# Mutations in a minibinder against a bacterial VRR-NUC domain-containing protein

The target is a bacterial VRR-NUC domain-containing protein.

Target sequence: MREREIEQKLVSEVKRRGGICPKWVSPGFDGMPDRLVFLPGRHFGMVEVKAPGEKPRALQASRHRLLKKLGFPTYILDGVEQIGGILDEIQST

Starting binder sequence: QSLLDKLLDAVFKYLKKLFGDPEEALKVFLEFGRELASKDEEKMEKAFEKIKKKAKKKKPDDEVTDEILKIIKGIMKKLLAIFLSQ

This is the structural model for those sequences.
Amino acid sequence: MREREIEQKLVSEVKRRGGICPKWVSPGFDGMPDRLVFLPGRHFGMVEVKAPGEKPRALQASRHRLLKKLGFPTYILDGVEQIGGILDEIQST
Amino acid sequence: QSLLDKLLDAVFKYLKKLFGDPEEALKVFLEFGRELASKDEEKMEKAFEKIKKKAKKKKPDDEVTDEILKIIKGIMKKLLAIFLSQ
């Protein structure tokens, strides 16, 4: 499955749960996760969508460590089967 | 790129201009994002007041800072309106 198809399924599932899943480009601050996830109840997370088996680049990995240090959950999504668990976890925070 | 996406990018852009340090601006942006997810006007007002207080401590009488704060407040209001309409 292509990255775009995985991304489209993420956006659809976030919408089904009553949320909003905008794309965030973050100009001038490269390597940030490209999807923000807002779910009802003050739940917020960030998702980096990858093609199946694709790994984060070094800058992306550095950004994920920074986000974790700041207390904001980030996730790597490379298969549609992960979407439910990621959103469940965001909603548990 | 949707209006929502553009407004989120704009908030981060102006936070970078306001604070100068991208990591500080990032932390502030992410804290704002969490409050935006609440769809709560009072929490959003409190989020803006925290941004204003932090910026005014750095530059208490700076005209450019005041103009940027007005822009940020306007964008945050639009974002909340979009979130409430969803």

All structures and effects on binding are computed predictions, presumably reasonable but not measured.

## Round 1: K27A and R34L

K27A and R34L replace two basic residues in binder helix 2. Lys27 rests against target Leu70, while Arg34 lies against target Phe72 and the like-charged Arg42 and hydrogen-bonds to the Gly71 backbone.

The double mutant ranks far worse than the starting design, which remains the template. It cannot be placed reliably on the target, and the effects of the two mutations cannot be separated.

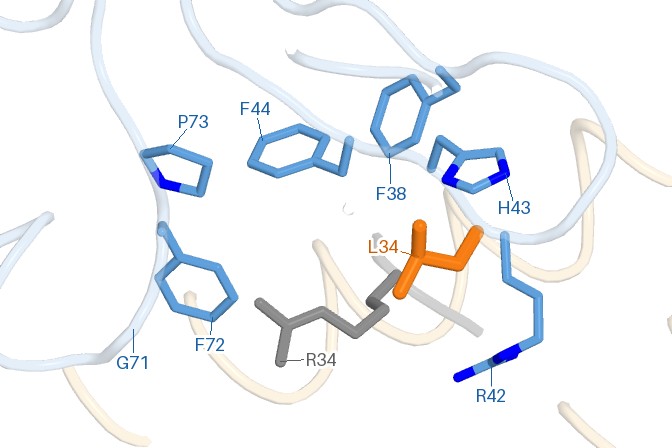
R34L, with the old side chain in gray, the new one in orange, and target residues including Arg42, Gly71 and Phe72 in blue. These views use one predicted model apiece and draw its polar contacts as dashes; some don't hold up in repeat predictions, and the text doesn't count them.

## Round 2: F83L

Phe83, in binder helix 4, contacts target Ile20 and Phe38. With leucine in its place, predicted affinity is lower. Leu83 still reaches Ile20 but not Phe38, and several contacts shift elsewhere. The larger aromatic ring probably spans this hydrophobic patch more effectively.

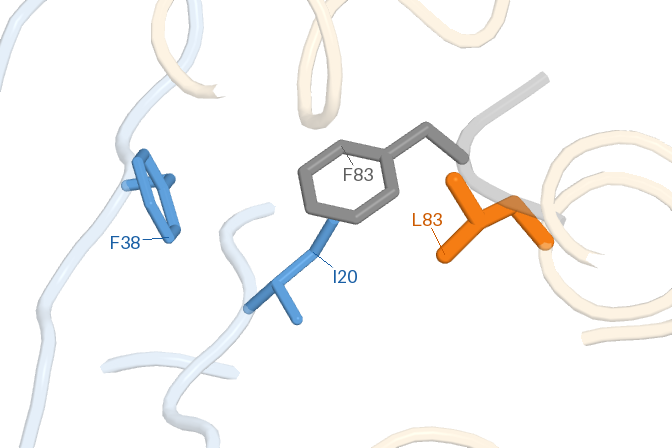
F83L beside target Ile20 and Phe38.

## Round 3: D5S

D5S shortens Asp5 in binder helix 1, which leans on target Lys23 and hydrogen-bonds to its backbone. The mutant ranks better and becomes the template.

Ser5 keeps the hydrogen bond without the packing, and binder Asp9 gains a bond to the backbone of target Ser26. A small, neutral hydroxyl may serve this backbone contact at a lower desolvation cost than a carboxylate.

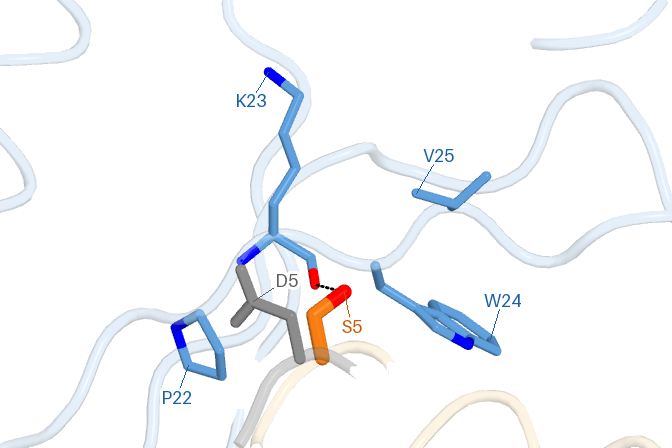
D5S alongside the target loop from Pro22 to Val25.

## Round 4: P22F

Binder Pro22, in helix 2, touches target Phe29. Replacing it with phenylalanine is predicted to diminish binding.

The new ring also touches target Phe29. Binder Glu23 gains a salt bridge to target Lys69, but binder Lys16 loses its hydrogen bond to the target Pro27 backbone. The added bulk finds no new partner, and proline may be better at shaping this end of the helix.

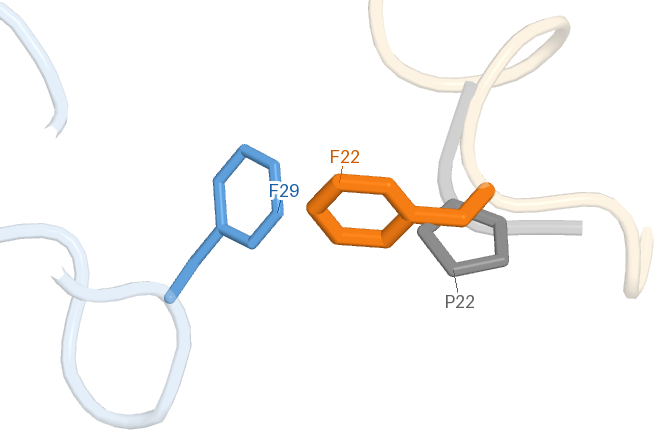
P22F next to target Phe29.

## Round 5: K39R and K43R

Two binder lysines become arginines. Lys39, in a loop, only grazes target Gly18, and Lys43, in helix 3, sits near the like-charged target Arg42. The pair is predicted to be advantageous and enters the template.

Arg39 hydrogen-bonds to the Gly18 backbone, and Arg43 settles against Arg42 despite their shared charge. The reach and flat face of the guanidinium group plausibly allow these contacts, although either mutation could account for the gain.

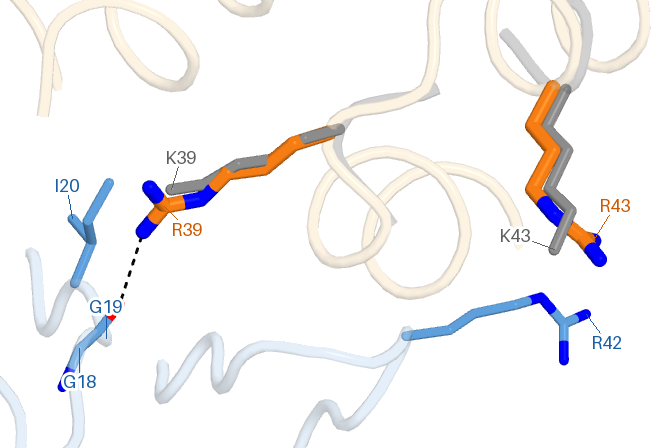
K39R and K43R with target Gly18, Gly19, Ile20 and Arg42.

## Round 6: R34W and R43Q

Binder Arg34 and Arg43 both contact target Arg42, and Arg34 also meets target Phe72. R34W and R43Q substitute a bulky aromatic ring and a neutral amide, respectively.

Predicted affinity is far lower, and no dependable bound arrangement emerges. Any relief of repulsion from Arg42 seems to be outweighed, perhaps by lost packing or poor accommodation of tryptophan.

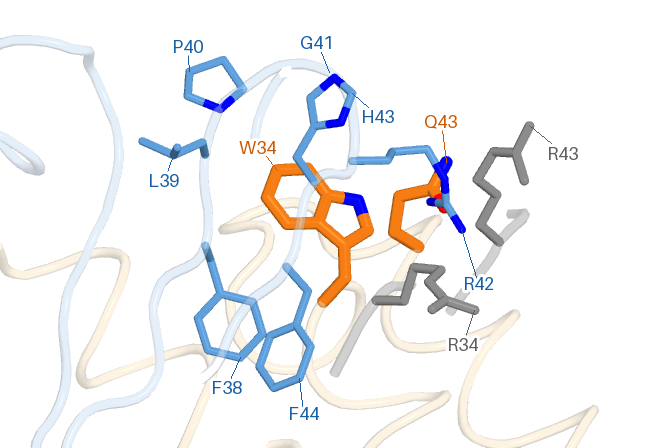
R34W and R43Q near the target segment from Phe38 to Phe44.

## Round 7: F12E

F12E puts a carboxylate in binder helix 1, where Phe12 contacts the aromatic target residues Trp24 and Phe29. The mutation is predicted to boost binding and is carried forward.

Glu12 hydrogen-bonds to target Trp24 and Ser26 and lies against Ser26 and Pro27. Binder Lys13 now reaches target Pro27 and binder Arg34 reaches target Phe44, while binder Asp9 and Lys16 give up bonds to the target backbone at Ser26 and Pro27. The loop's indole and hydroxyl groups can donate hydrogen bonds, which may explain why an acceptor suits it better than another ring.

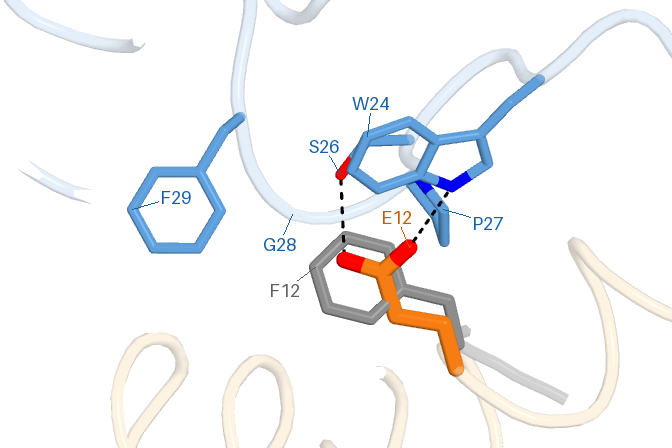
F12E with target Trp24, Ser26, Pro27 and Phe29.

## Round 8: R34A

Binder Arg34 now contacts target Arg42, Phe44 and Phe72 and bonds to the Gly71 backbone. Trimming it to alanine gives a design that ranks worse than the template.

Ala34 retains only the Phe44 contact, and binder Arg43 no longer rests on Arg42. The packing of a long side chain appears to be worth more here than removing a like charge.

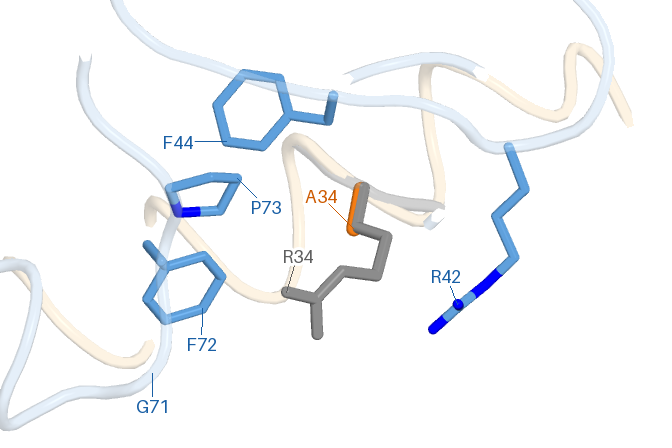
R34A among target Arg42, Phe44, Gly71 and Phe72.

## Round 9: L36T and S38E

In binder helix 2, L36T changes a leucine that touches target Phe38, and S38E changes a serine that touches target Arg42. Together they are predicted to be severely damaging.

The modelled complex is too uncertain to show whether Glu38 pairs with Arg42. Threonine is polar, β-branched and less suited to helices than leucine, but the glutamate could also be responsible.

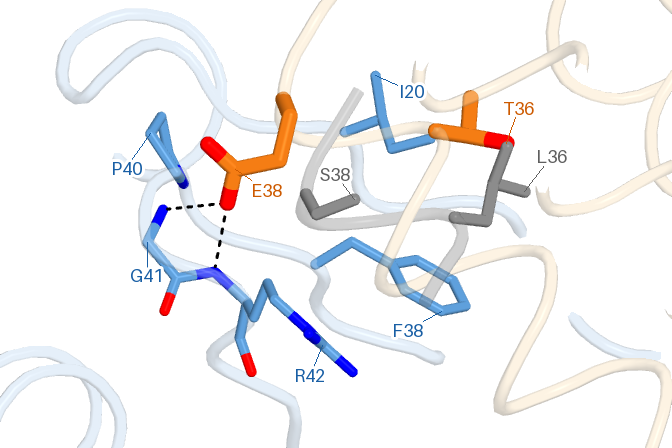
L36T and S38E near target Ile20, Phe38 and Arg42.

## Round 10: L30Q and F83I

Binder Leu30 sits among target Phe44, Met46 and Phe72, and binder Phe83 covers target Ile20 and Phe38. They become glutamine and isoleucine, respectively.

This design ranks far worse and yields no trustworthy binding geometry. An amide in a hydrophobic patch is probably costly, as is losing the ring at position 83, judging by F83L. The share of each is unknown.

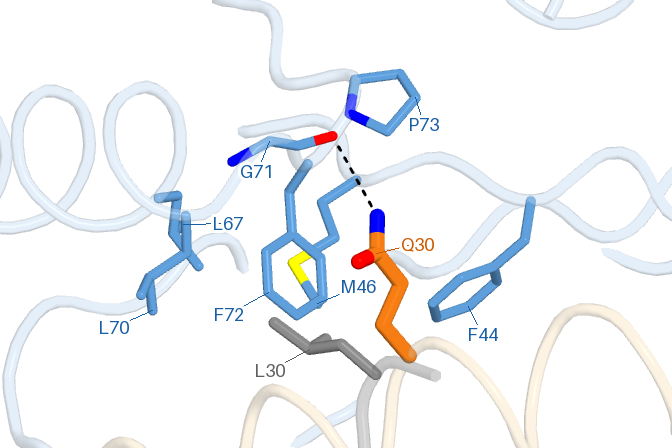
L30Q with target residues including Phe44, Met46 and Phe72.

## Round 11: L36I

L36I exchanges binder Leu36, a neighbor of target Phe38, for its isomer. Predicted affinity is much lower.

Ile36 still touches Phe38, but binder Glu31, Arg34 and Glu35 lose their packing against target Phe72, Phe44 and Arg42, respectively. Branching next to the backbone may disturb how helix 2 sits, an interpretation that also fits the round containing L36T.

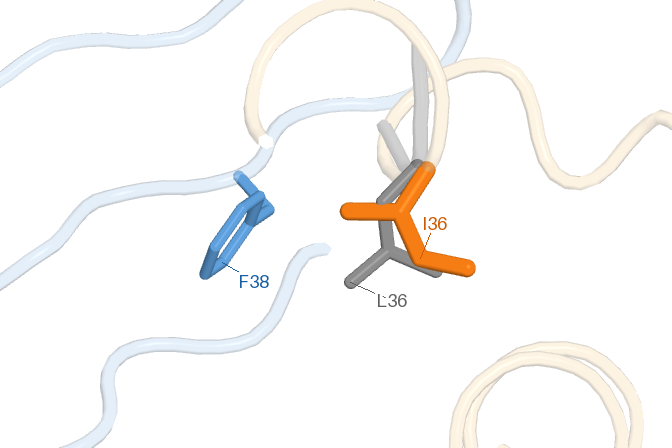
L36I beside target Phe38.

## Round 12: L30A

Binder Leu30, in contact with target Phe44, Met46 and Phe72, is shortened to alanine. The mutation is predicted to diminish binding sharply.

Ala30 reaches only Phe72. Small gains elsewhere, such as binder Leu26 meeting target Leu67, apparently cannot make up for leaving this hydrophobic patch underfilled.

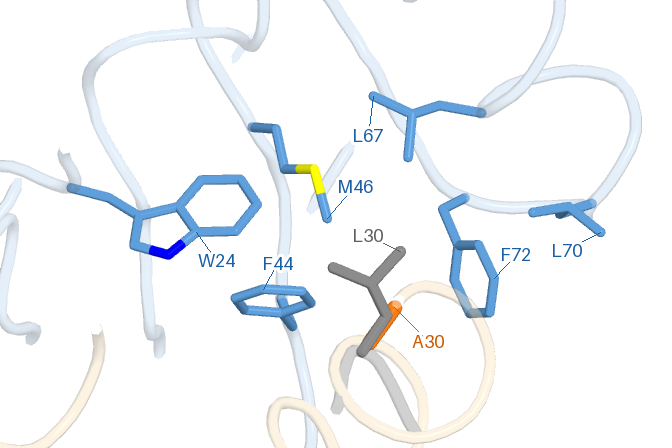
L30A facing target Phe44, Met46, Leu67 and Phe72.

## Round 13: L26I and R39K

L26I alters binder Leu26, which nestles among target Trp24, Phe29, Met32 and Leu70. R39K restores lysine where binder Arg39 bonds to the target Gly18 backbone. The combination ranks far worse than the template.

Ile26 keeps target Phe29 and Met32 but loses Trp24 and Leu70, and Lys39 merely brushes Gly18. Binder Glu12 and Lys13 also lose contact with target Pro27. Both mutated sites shed interactions, so both may contribute.

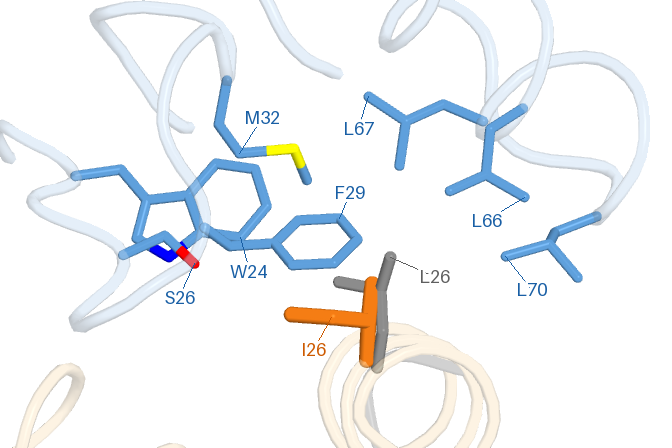
L26I amid target Trp24, Phe29, Met32 and Leu70.

## Round 14: G33A and E35D

G33A adds a methyl group to binder Gly33, which scarcely reaches target Phe38 and Phe44. E35D shortens binder Glu35, which lies along target Arg42 in a salt bridge. The pair is predicted to be tolerated, with no clear gain, and the template is unchanged.

Ala33 contacts both rings and Asp35 preserves the salt bridge, but the packing of position 35 on Arg42 disappears, as does the bond from binder Arg34 to target Gly71. Gains and losses may cancel.

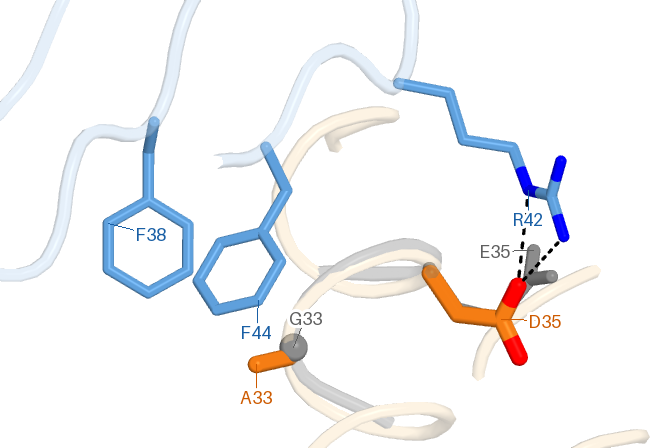
G33A and E35D with target Phe38, Arg42 and Phe44.

## Round 15: R34K

R34K conserves the charge of binder Arg34, which touches target Arg42, Phe44 and Phe72 and bonds to the Gly71 backbone. The mutant ranks about the same, and the template keeps arginine.

Lys34 maintains contact with Arg42 and Phe44 but not with Phe72 or Gly71. Taken with R34A, this suggests that a long side chain reaching Arg42 matters more than the backbone hydrogen bond.

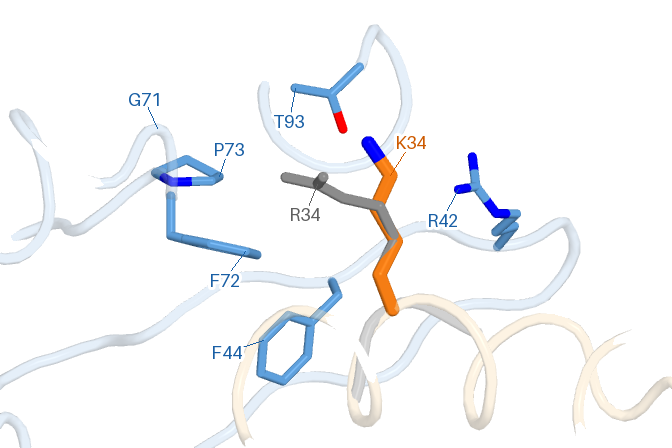
R34K near target Arg42, Phe44, Gly71 and Phe72.

## Round 16: D9M

Binder Asp9, in helix 1, touches target Val25 and hydrogen-bonds to its backbone. Methionine here leaves predicted affinity essentially unchanged and is not adopted. Met9 stays against Val25 without the bond, so nonpolar contact may compensate for the polar one.

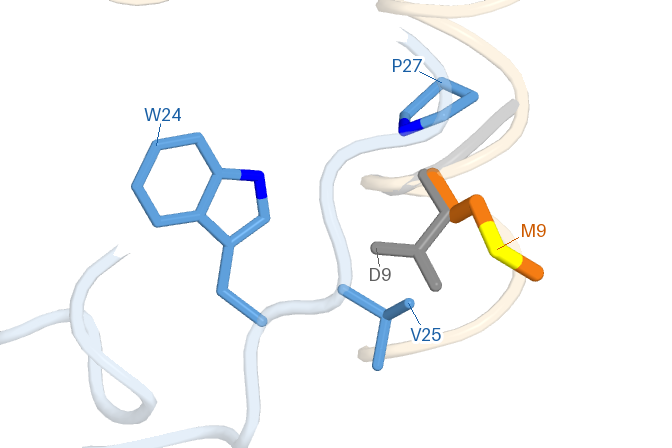
D9M alongside target Trp24, Val25 and Pro27.

## Round 17: L30I and F32Y

L30I moves the branch point of binder Leu30, the partner of target Phe44, Met46 and Phe72. F32Y adds a hydroxyl to binder Phe32, which has no consistent contact with the target. The pair is predicted to be highly damaging.

Ile30, like Ala30, retains only Phe72, and binder Glu31 loses its own contact with that ring. Tyr32 still has no persistent target partner. A poor fit at position 30 is a plausible cause, although an effect of Tyr32 on the binder's fold cannot be excluded.

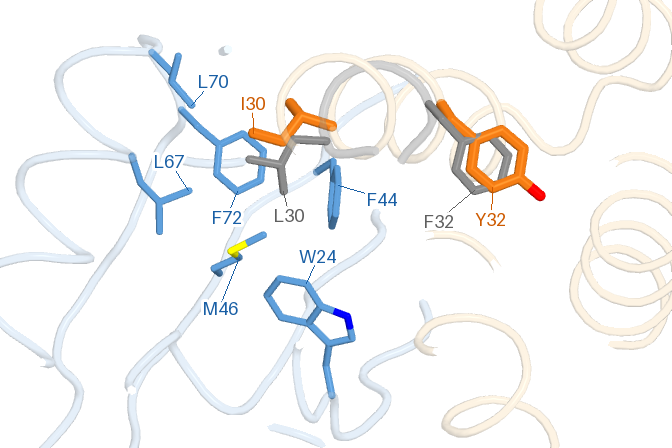
L30I and F32Y with target Trp24, Phe44, Met46 and Phe72.

## The design carrying D5S, F12E, K39R and K43R

The best design is the template established in round 7. It ranks far better than the starting design, and its interface is predicted with confidence.

Final binder sequence: QSLLSKLLDAVEKYLKKLFGDPEEALKVFLEFGRELASRDEERMEKAFEKIKKKAKKKKPDDEVTDEILKIIKGIMKKLLAIFLSQ

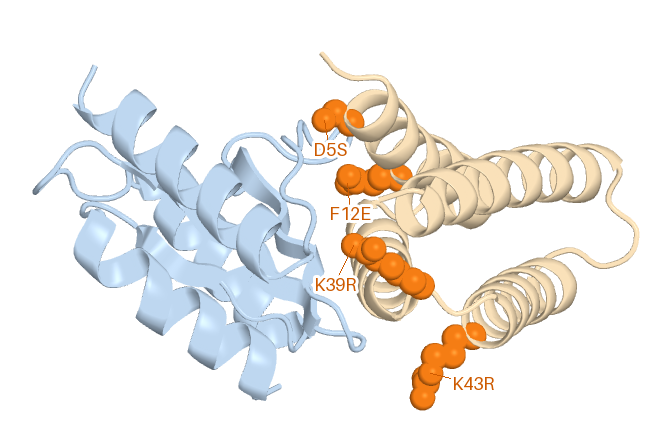
The whole final complex, with the target in pale blue, the binder in pale orange, and the side chains changed by D5S, F12E, K39R and K43R as orange spheres.

## What the predictions favor against this target

The predictions favor a closely fitted hydrophobic core built on binder helix 2. Leu26 meets target Trp24, Phe29, Met32 and Leu70; Leu30 fills the patch of target Phe44, Met46 and Phe72; and Leu36 covers target Phe38, aided by an aromatic ring at binder position 83. Shape appears to matter as well as hydrophobicity, since every design with isoleucine in place of one of these leucines ranks far worse, although only L36I is tested alone.

Along the target loop from Lys23 to Pro27, the predictions favor a small hydroxyl at binder position 5 and a hydrogen-bond acceptor such as glutamate at 12, while 9 accepts aspartate or methionine. Near target Gly18 and Arg42, they favor arginines at binder positions 39 and 43, judged as a pair, and arginine or lysine at 34. Alanine at 33 together with aspartate at 35 is tolerated.

They disfavor smaller, polar or β-branched replacements for the core leucines, loss of the ring at 83, and phenylalanine in place of binder Pro22. They also argue against stripping long basic side chains from around target Arg42 merely because the charges match.